Supplementary Note: Stepwise substitutions in a minibinder against a DUF6933 domain-containing protein

The target was a DUF6933 domain-containing protein from Eubacterium; the sequence may represent one domain of it. The binder was a 68-residue minibinder.

Target sequence: MQIGITIPLQKFLKTSSPPYGPPENLFYCWEAHVIFFQGKETLVAVNASSRFAVVLWGMTAVDWAGYPELLKEGIALGLSGEGYTGEQVQDYFERAGRLSVTKTHGRRPVAGLNRAVERLFGLTADVDKTRKYQALHSRFANEERCSVAGFPNKGCPRGFLEEDMKRAGILKQKEI
Starting binder sequence: QSIIIEKDEVDDLAWLFLSDEMSEDELDEFIEEFINEYFGDGETYEFDSDLDDFIRFLKKFAKKFLKR

Folding the sequences together gives this model.
Amino acid sequence: MQIGITIPLQKFLKTSSPPYGPPENLFYCWEAHVIFFQGKETLVAVNASSRFAVVLWGMTAVDWAGYPELLKEGIALGLSGEGYTGEQVQDYFERAGRLSVTKTHGRRPVAGLNRAVERLFGLTADVDKTRKYQALHSRFANEERCSVAGFPNKGCPRGFLEEDMKRAGILKQKEI
Amino acid sequence: QSIIIEKDEVDDLAWLFLSDEMSEDELDEFIEEFINEYFGDGETYEFDSDLDDFIRFLKKFAKKFLKR
């Protein structure tokens, strides 16, 4: 699973620019960014294909040291929250492969990340301070109506993720 | 303090922070004009502040671009 990190996140982590990843289906690629949200450092990530968002609030220094694995856990929580089974979540990660940190995957995935951040700042609900993963805020971003390259119809990130799950053969019919 | 900005970083930052303010064609034109104005023939631009101030500077140039 490729995790593309934005220029601001690279500078925040004080790391050198990561390499471009090998060619990959964007369904197995994510864009990650850092914002200051409701008083804490917050990791926001989107799927490079569907724009499906995952929000991790209250990132500490320890959390940042291990953020790729923590984001993978957040993705698992996001998928489970949409009704995917543990087997479907595991099948996704098996197909996505080993975690790697890369440059971002292009202009349109990065625009999707910007849209998710704008949605978060538009929601007045408080974060759940007992959890890193923010189900309410993630779901709010994932219900935004939009047009995304690779999907012929207007939809939302949650719906585009489901289309990708079907195209990959992970989703068996009539699962919600 | 100062930072060094590369041409491809302008493209990434513009799409990250301005993609909801312009169409794709407008954003491509904006990036080209910004690069011509501040980079010229060079691959890098030295900005006399931090990244947050550069992003703010980029946004100010975008406002001028949209008003022409």
């Amino acid at each position: 699973m490729q995790i593309g990190i934005t220029i601001p996140l690279q500078k925040f982590l004080k790391t050198s620019s990561p390499p471009y990843g090998p060619p990959e289906n964007l369904f197995y690629c994510w864009e990650a960014h850092v914002i200051f949200f409701q008083g804490k450092e917050t990791l926001v990530a989107v799927n490079a294909s569907s724009r499906f968002a995952v929000v991790l609030w209250g990132m500490t220094a320890v959390d940042w040291a291990g953020y790729p694995e923590l984001l993978k856990e957040g993705i698992a929580l996001g998928l489970s929250g949409e009704g995917y089974t543990g087997e479907q979540v595991q099948d996704y990660f098996e197909r996505a492969g080993r975690l790697s940190v890369t440059k971002t995957h292009g202009r349109r995935p990065v625009a999707g990340l910007n849209r998710a951040v704008e949605r978060l700042f538009g929601l007045t609900a408080d974060v759940d301070k007992t959890r890193k993963y923010q189900a309410l805020h993630s779901r709010f971003a994932n219900e935004e109506r939009c047009s995304v390259a690779g999907f012929p119809n207007k939809g939302c990130p949650r719906g585009f993720l489901e289309e990708d799950m079907k195209r990959a053969g992970i989703l068996k019919q009539k699962e919600i | 303090q100062s930072i060094i900005i590369e041409k491809d970083e302008v493209d990434d930052l513009a799409w990250l922070f301005l993609s909801d303010e312009m169409s794709e064609d407008e954003l491509d034109e904006f990036i080209e004009e910004f690069i011509n104005e501040y980079f010229g023939d060079g691959e890098t631009y030295e900005f006399d502040s931090d990244l947050d101030d550069f992003i703010r500077f980029l946004k100010k140039f975008a406002k001028k671009f949209l008003k022409r």

All structures and outcomes below were computed by a structure prediction model, not measured, and may not reflect real binding.

The modelled site on the target combined a greasy patch (I7, P8, V110, A111, L113) with basic residues (K11, R107, R108, R115), the polar residues T6, T104 and N114, and one acidic residue, E118. In the starting design, helix 1 of the binder supplied most of the contacts. L13, L16 and F17 covered the greasy patch, W15 lay against R107 and A111, and E9 and D12 touched I7. D12 also hydrogen-bonded to T104, S19 and D20 hydrogen-bonded to N114, and D11 formed a salt bridge with R107. Helix 2 added salt bridges from E24 to R108 and from D28 to R107, while L51 on helix 3 rested on P8 and K11.

Each step below tested one substitution in the reference, meaning the best design up to that point.

Step 1. The interface score for W15E against the target was predicted to be worse than that of the reference, which stayed unchanged. W15, on helix 1 of the binder, had covered target residues R107 and A111. With glutamate there, the model settled on no reliable placement, so no replacement contacts can be described. Glutamate could in principle attract R107, but it lacks the broad aromatic surface of tryptophan, and that loss probably mattered more.

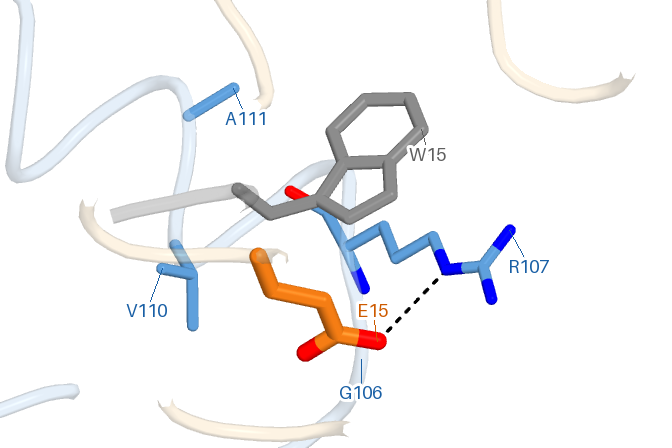
Close-up of W15E, with the old side chain in gray, the new one in orange and target residues G106, R107, V110 and A111 in blue. In every panel, a dashed line is a polar contact in that particular model; some don't hold up in repeat predictions, and the text doesn't count them.

Step 2. With the starting design as the reference, D20L was predicted to raise affinity for the target, and it was carried forward. D20, near the end of helix 1, had hydrogen-bonded to target N114 but sat close to E118, which is also negative. L20 gave up the hydrogen bond and instead made contact with N114, R115 and E118. Removing the repulsion between two acids while adding greasy contact is a likely reason.

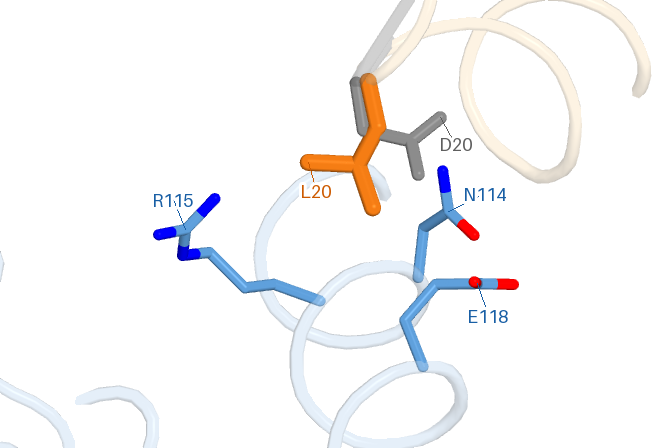
Close-up of D20L, with target residues N114, R115 and E118.

Step 3. D28T was predicted to be a much worse binder than the reference, now carrying L20, and was not kept. D28, on helix 2, had formed a salt bridge with target R107. Threonine is polar but uncharged, so it cannot replace that salt bridge, and the model gave no dependable arrangement for the variant. The missing negative charge is the probable cause.

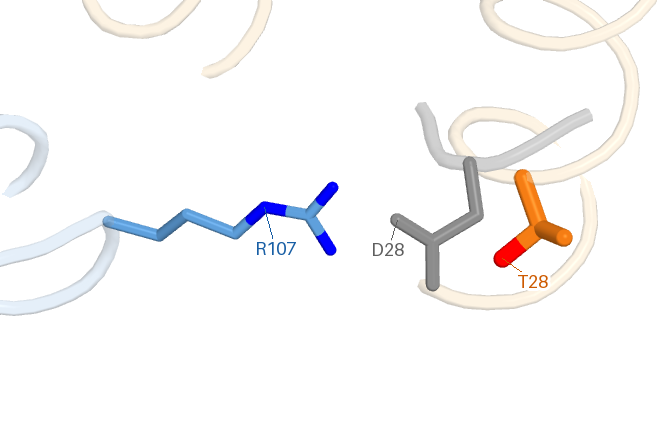
Close-up of D28T, with the variant laid onto the earlier design's pose and target residue R107 shown.

Step 4. Predicted binding to the target, given L13Y, stayed about level, and the reference was retained. L13 on helix 1 had touched target I7 and P8, and Y13 touched the same two residues. Elsewhere, the hydrogen bond from binder D12 to target T104 disappeared. The larger aromatic ring may have suited the greasy surface, with any benefit offset by that loss.

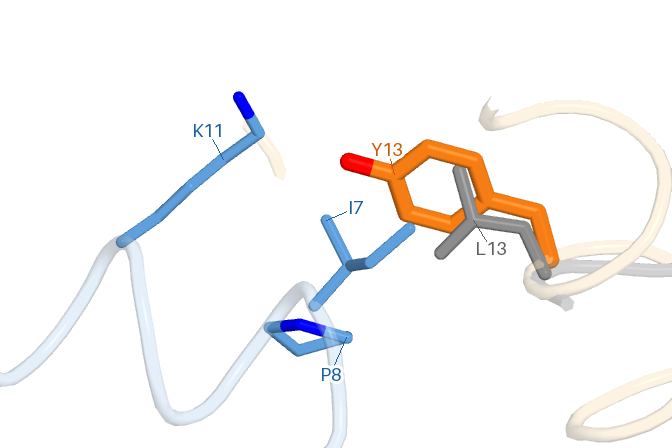
Close-up of L13Y, with target residues I7, P8 and K11.

Step 5. The interface score for L18G was predicted to be far worse than that of the reference, and the substitution was dropped. L18, on helix 1, had only a marginal contact with target N114, and the glycine variant had no trustworthy pose. The contacts alone do not explain so large a drop. One possibility is that a bulky greasy side chain here supports the binder's own fold.

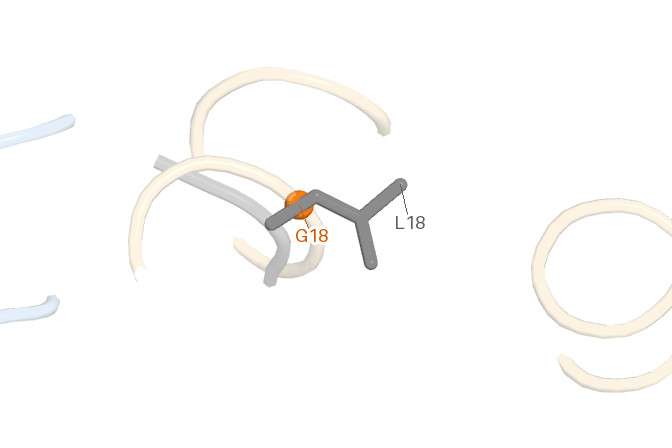
Close-up of L18G, where no target residue is close enough to be drawn.

Step 6. Relative to the reference, D12E was predicted to raise affinity for the target, and E12 joined L20 in the new reference. D12, on helix 1, had touched target I7 and hydrogen-bonded to T104. E12 kept both interactions, reached T6 and V110 as well, and its side chain added a hydrogen bond to the backbone of I7. Glutamate has the same charge as aspartate but is longer, which probably accounts for the wider reach.

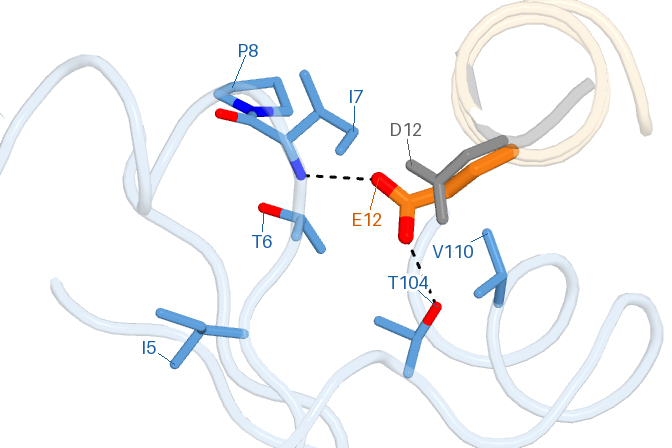
Close-up of D12E, with target residues I5, T6, I7, P8, T104 and V110.

Step 7. L20A was predicted to be a much worse binder, so leucine remained in the reference. L20 had covered target N114, R115 and E118; A20 made only faint contact with all three. Binder E9 gained a salt bridge with target K11, while binder L51 lost its contact with I7. Alanine is probably too small to fill the space that leucine occupied.

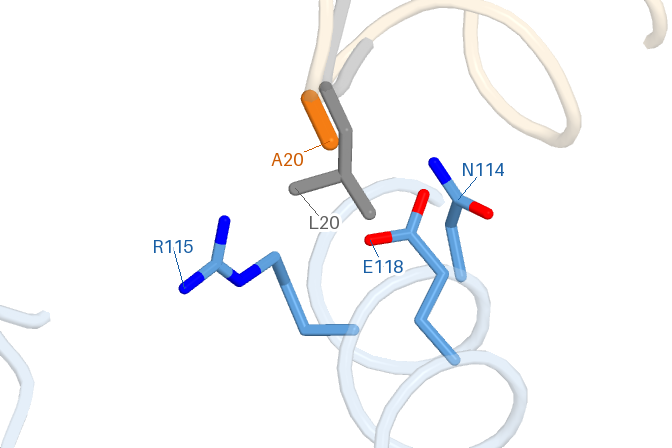
Close-up of L20A, with target residues N114, R115 and E118.

Step 8. Predicted binding to the target, given L51W, stayed about level with the reference, which was left as it was. L51, on helix 3, had rested against target I7, P8 and K11. W51 kept I7 and K11 but no longer met P8. The extra aromatic surface of tryptophan may have been balanced by that missing contact.

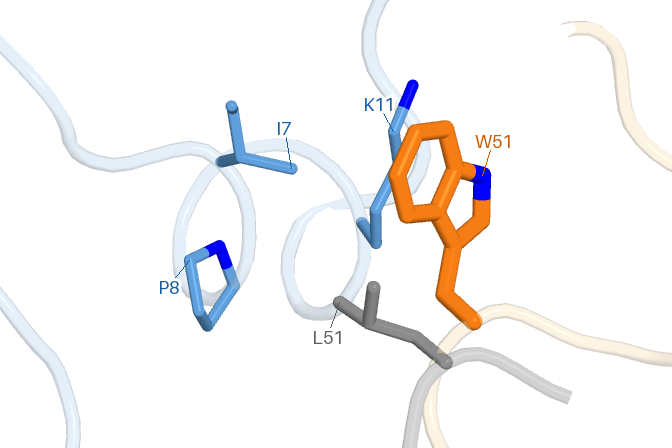
Close-up of L51W, with target residues I7, P8 and K11.

Step 9. The interface score for S19L was predicted to be worse than that of the reference, and serine was kept. S19, on helix 1, had touched target A111 and hydrogen-bonded to N114. L19 touched both residues but could not form the side-chain hydrogen bond, and neighbouring L20 lost its own contact with N114. Greasy bulk was probably a poor exchange for a polar partner to N114.

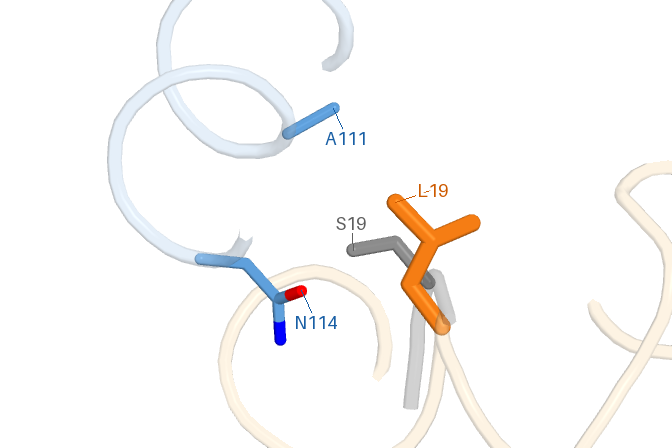
Close-up of S19L, with target residues A111 and N114.

Step 10. Against the reference, L16E was predicted to lower affinity for the target by a wide margin, and it was rejected. L16, in the middle of helix 1, had sat among target T6, P8, V110 and L113, while its backbone hydrogen-bonded to N114. The glutamate variant had no reliable pose. A charged side chain is likely to be costly in such greasy surroundings.

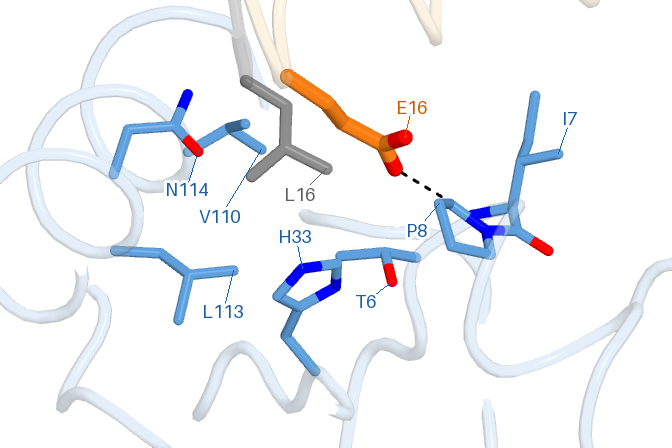
Close-up of L16E, with target residues T6, I7, P8, H33, V110, L113 and N114.

Step 11. L20R was predicted to be a worse binder than the reference, which again kept its leucine. L20 had touched target N114, R115 and E118. R20 still touched R115 and E118, but it lost N114 and placed its positive charge near that of R115. Repulsion between the two arginines is a plausible reason.

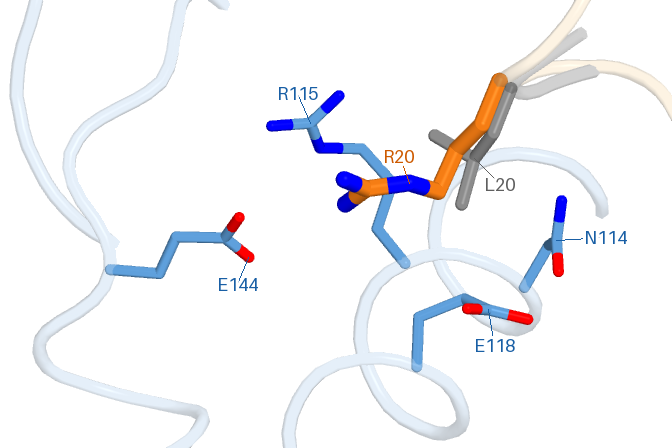
Close-up of L20R, with target residues N114, R115, E118 and E144.

Step 12. Predicted binding to the target, given L16T, dropped steeply, and the reference did not change. The backbone hydrogen bond from position 16 to target N114 survived, but the side-chain contacts with T6, P8, V110 and L113 were gone. Binder E12 also lost T6 and V110, although E9 gained a salt bridge with K11. Threonine is smaller and more polar than leucine, which probably left the greasy patch poorly covered.

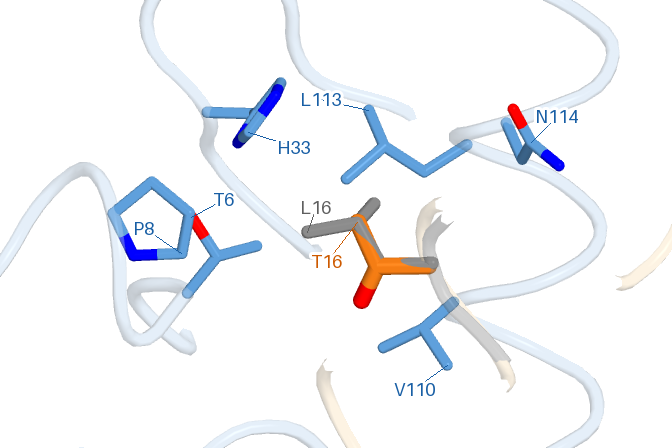
Close-up of L16T, with target residues T6, P8, H33, V110, L113 and N114.

Step 13. The interface score for E9L was predicted to be far worse than that of the reference, so glutamate stayed. E9, at the start of helix 1, had touched target I7, and the leucine variant had no dependable pose. That single contact does not explain the size of the drop, since leucine could also meet I7. The loss of a negative charge in a region containing K11 may have contributed.

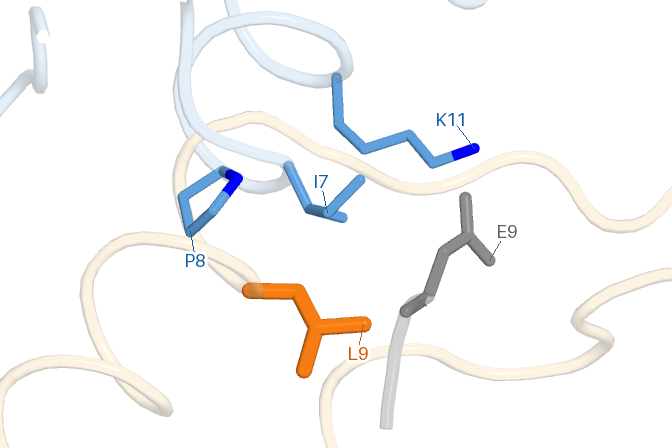
Close-up of E9L, with the variant laid onto the earlier design's pose and target residues I7, P8 and K11 shown.

Step 14. Against the reference, L18K was predicted to lower affinity for the target severely, and it was not adopted. L18 had barely met target N114, and no reliable pose was obtained with lysine. As with glycine at this position, the contacts do not account for the result. Both variants remove a greasy side chain that may help hold the binder itself together.

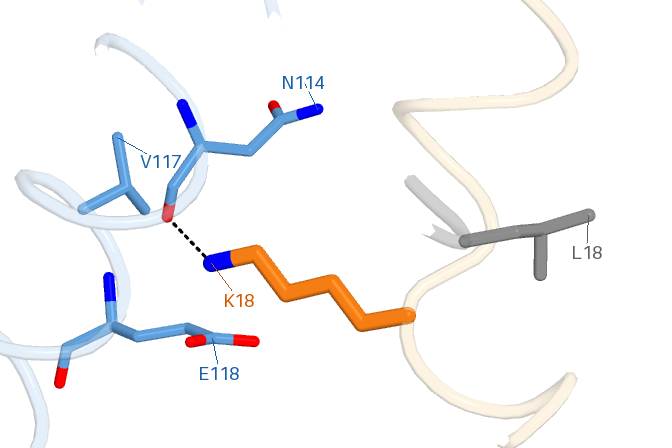
Close-up of L18K, with target residues N114, V117 and E118.

Step 15. E12V was predicted to be a much worse binder, and E12 was retained. E12 had touched target T6, I7 and V110 and hydrogen-bonded to T104 and to the backbone of I7. V12 touched only I7, and binder L51 lost its contact with that residue. Valine is shorter and cannot form side-chain hydrogen bonds, a likely reason for the decline.

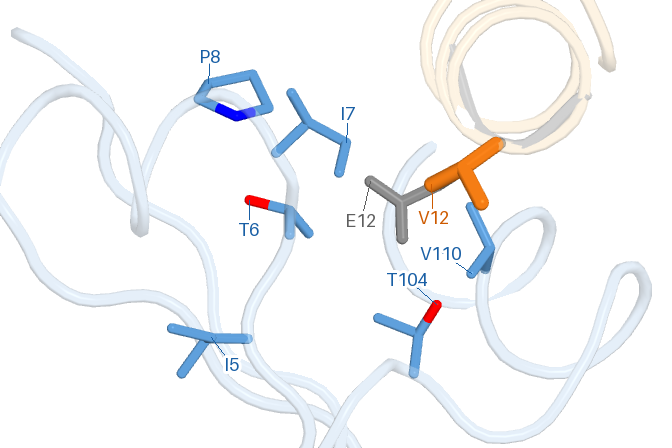
Close-up of E12V, with target residues I5, T6, I7, P8, T104 and V110.

Step 16. Predicted binding to the target, given L51F, rose above that of the reference, and F51 was carried forward with L20 and E12. F51, on helix 3, touched the same target residues as L51 had: I7, P8 and K11. Binder E9 also gained a salt bridge with K11. Phenylalanine probably offered more surface than leucine without giving up P8, as tryptophan had.

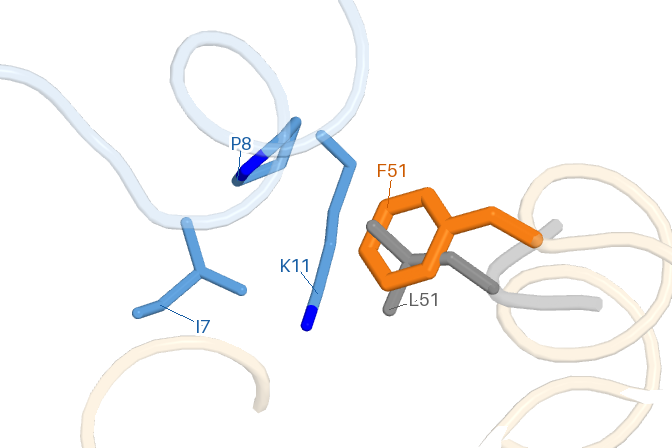
Close-up of L51F, with target residues I7, P8 and K11.

Step 17. The interface score for D48E was predicted to be about equal to that of the reference, which was left unchanged. Position 48 lies in a loop of the binder, and neither aspartate nor glutamate made a steady contact with the target. The substitution also preserved the negative charge, so little change would be expected.

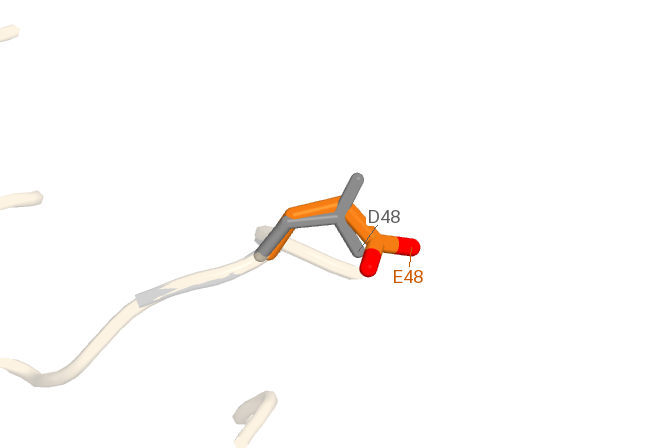
Close-up of D48E, where no target residue is close enough to be drawn.

The best design overall was therefore the reference from step 16, which carried D20L, D12E and L51F. It was predicted to be far better than the starting design, with a confidently modelled interface.

Final binder sequence: QSIIIEKDEVDELAWLFLSLEMSEDELDEFIEEFINEYFGDGETYEFDSDFDDFIRFLKKFAKKFLKR

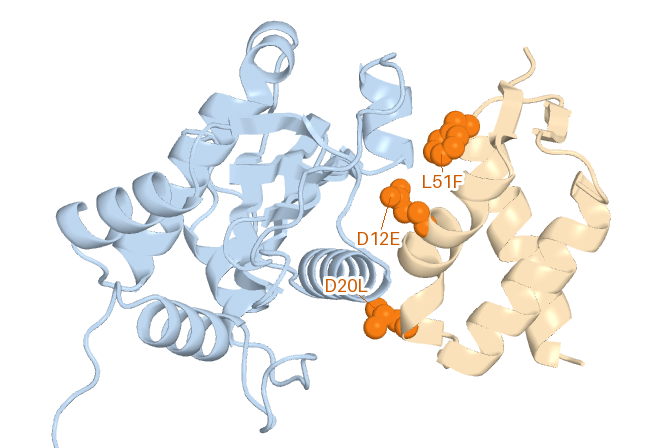
The whole final complex, with the target in pale blue, the binder in pale orange and the side chains that differ from the start shown as orange spheres.

Taken together, the predictions favor a binder whose first helix carries most of the interface. Position 16 needs a greasy side chain against T6, P8, V110 and L113; both a charge and a small polar group were predicted to be very costly. Position 15 favors tryptophan over glutamate beside R107 and A111, and position 13 accepts leucine or tyrosine against I7 and P8. Position 20 favors leucine near N114, R115 and E118, with aspartate, alanine and arginine all predicted to be poorer.

Polar and acidic groups matter around this greasy center. Position 12 favors glutamate, which combines length with hydrogen bonding to T104 and I7, and position 19 favors serine facing N114. Position 28 favors an acid that can pair with R107. Position 9 favors glutamate over leucine, though the reason is less certain. D11 and E24 pair with R107 and R108 in the final model, but neither was tested.

On helix 3, position 51 favors phenylalanine against I7, P8 and K11, although the accompanying E9 salt bridge may share in that gain. Position 18 favors leucine despite its slight contact with the target, possibly for the sake of the binder's own fold. The main things to avoid are charge within the greasy patch, like charges facing R115 or E118, and side chains too small to cover the surface beneath them.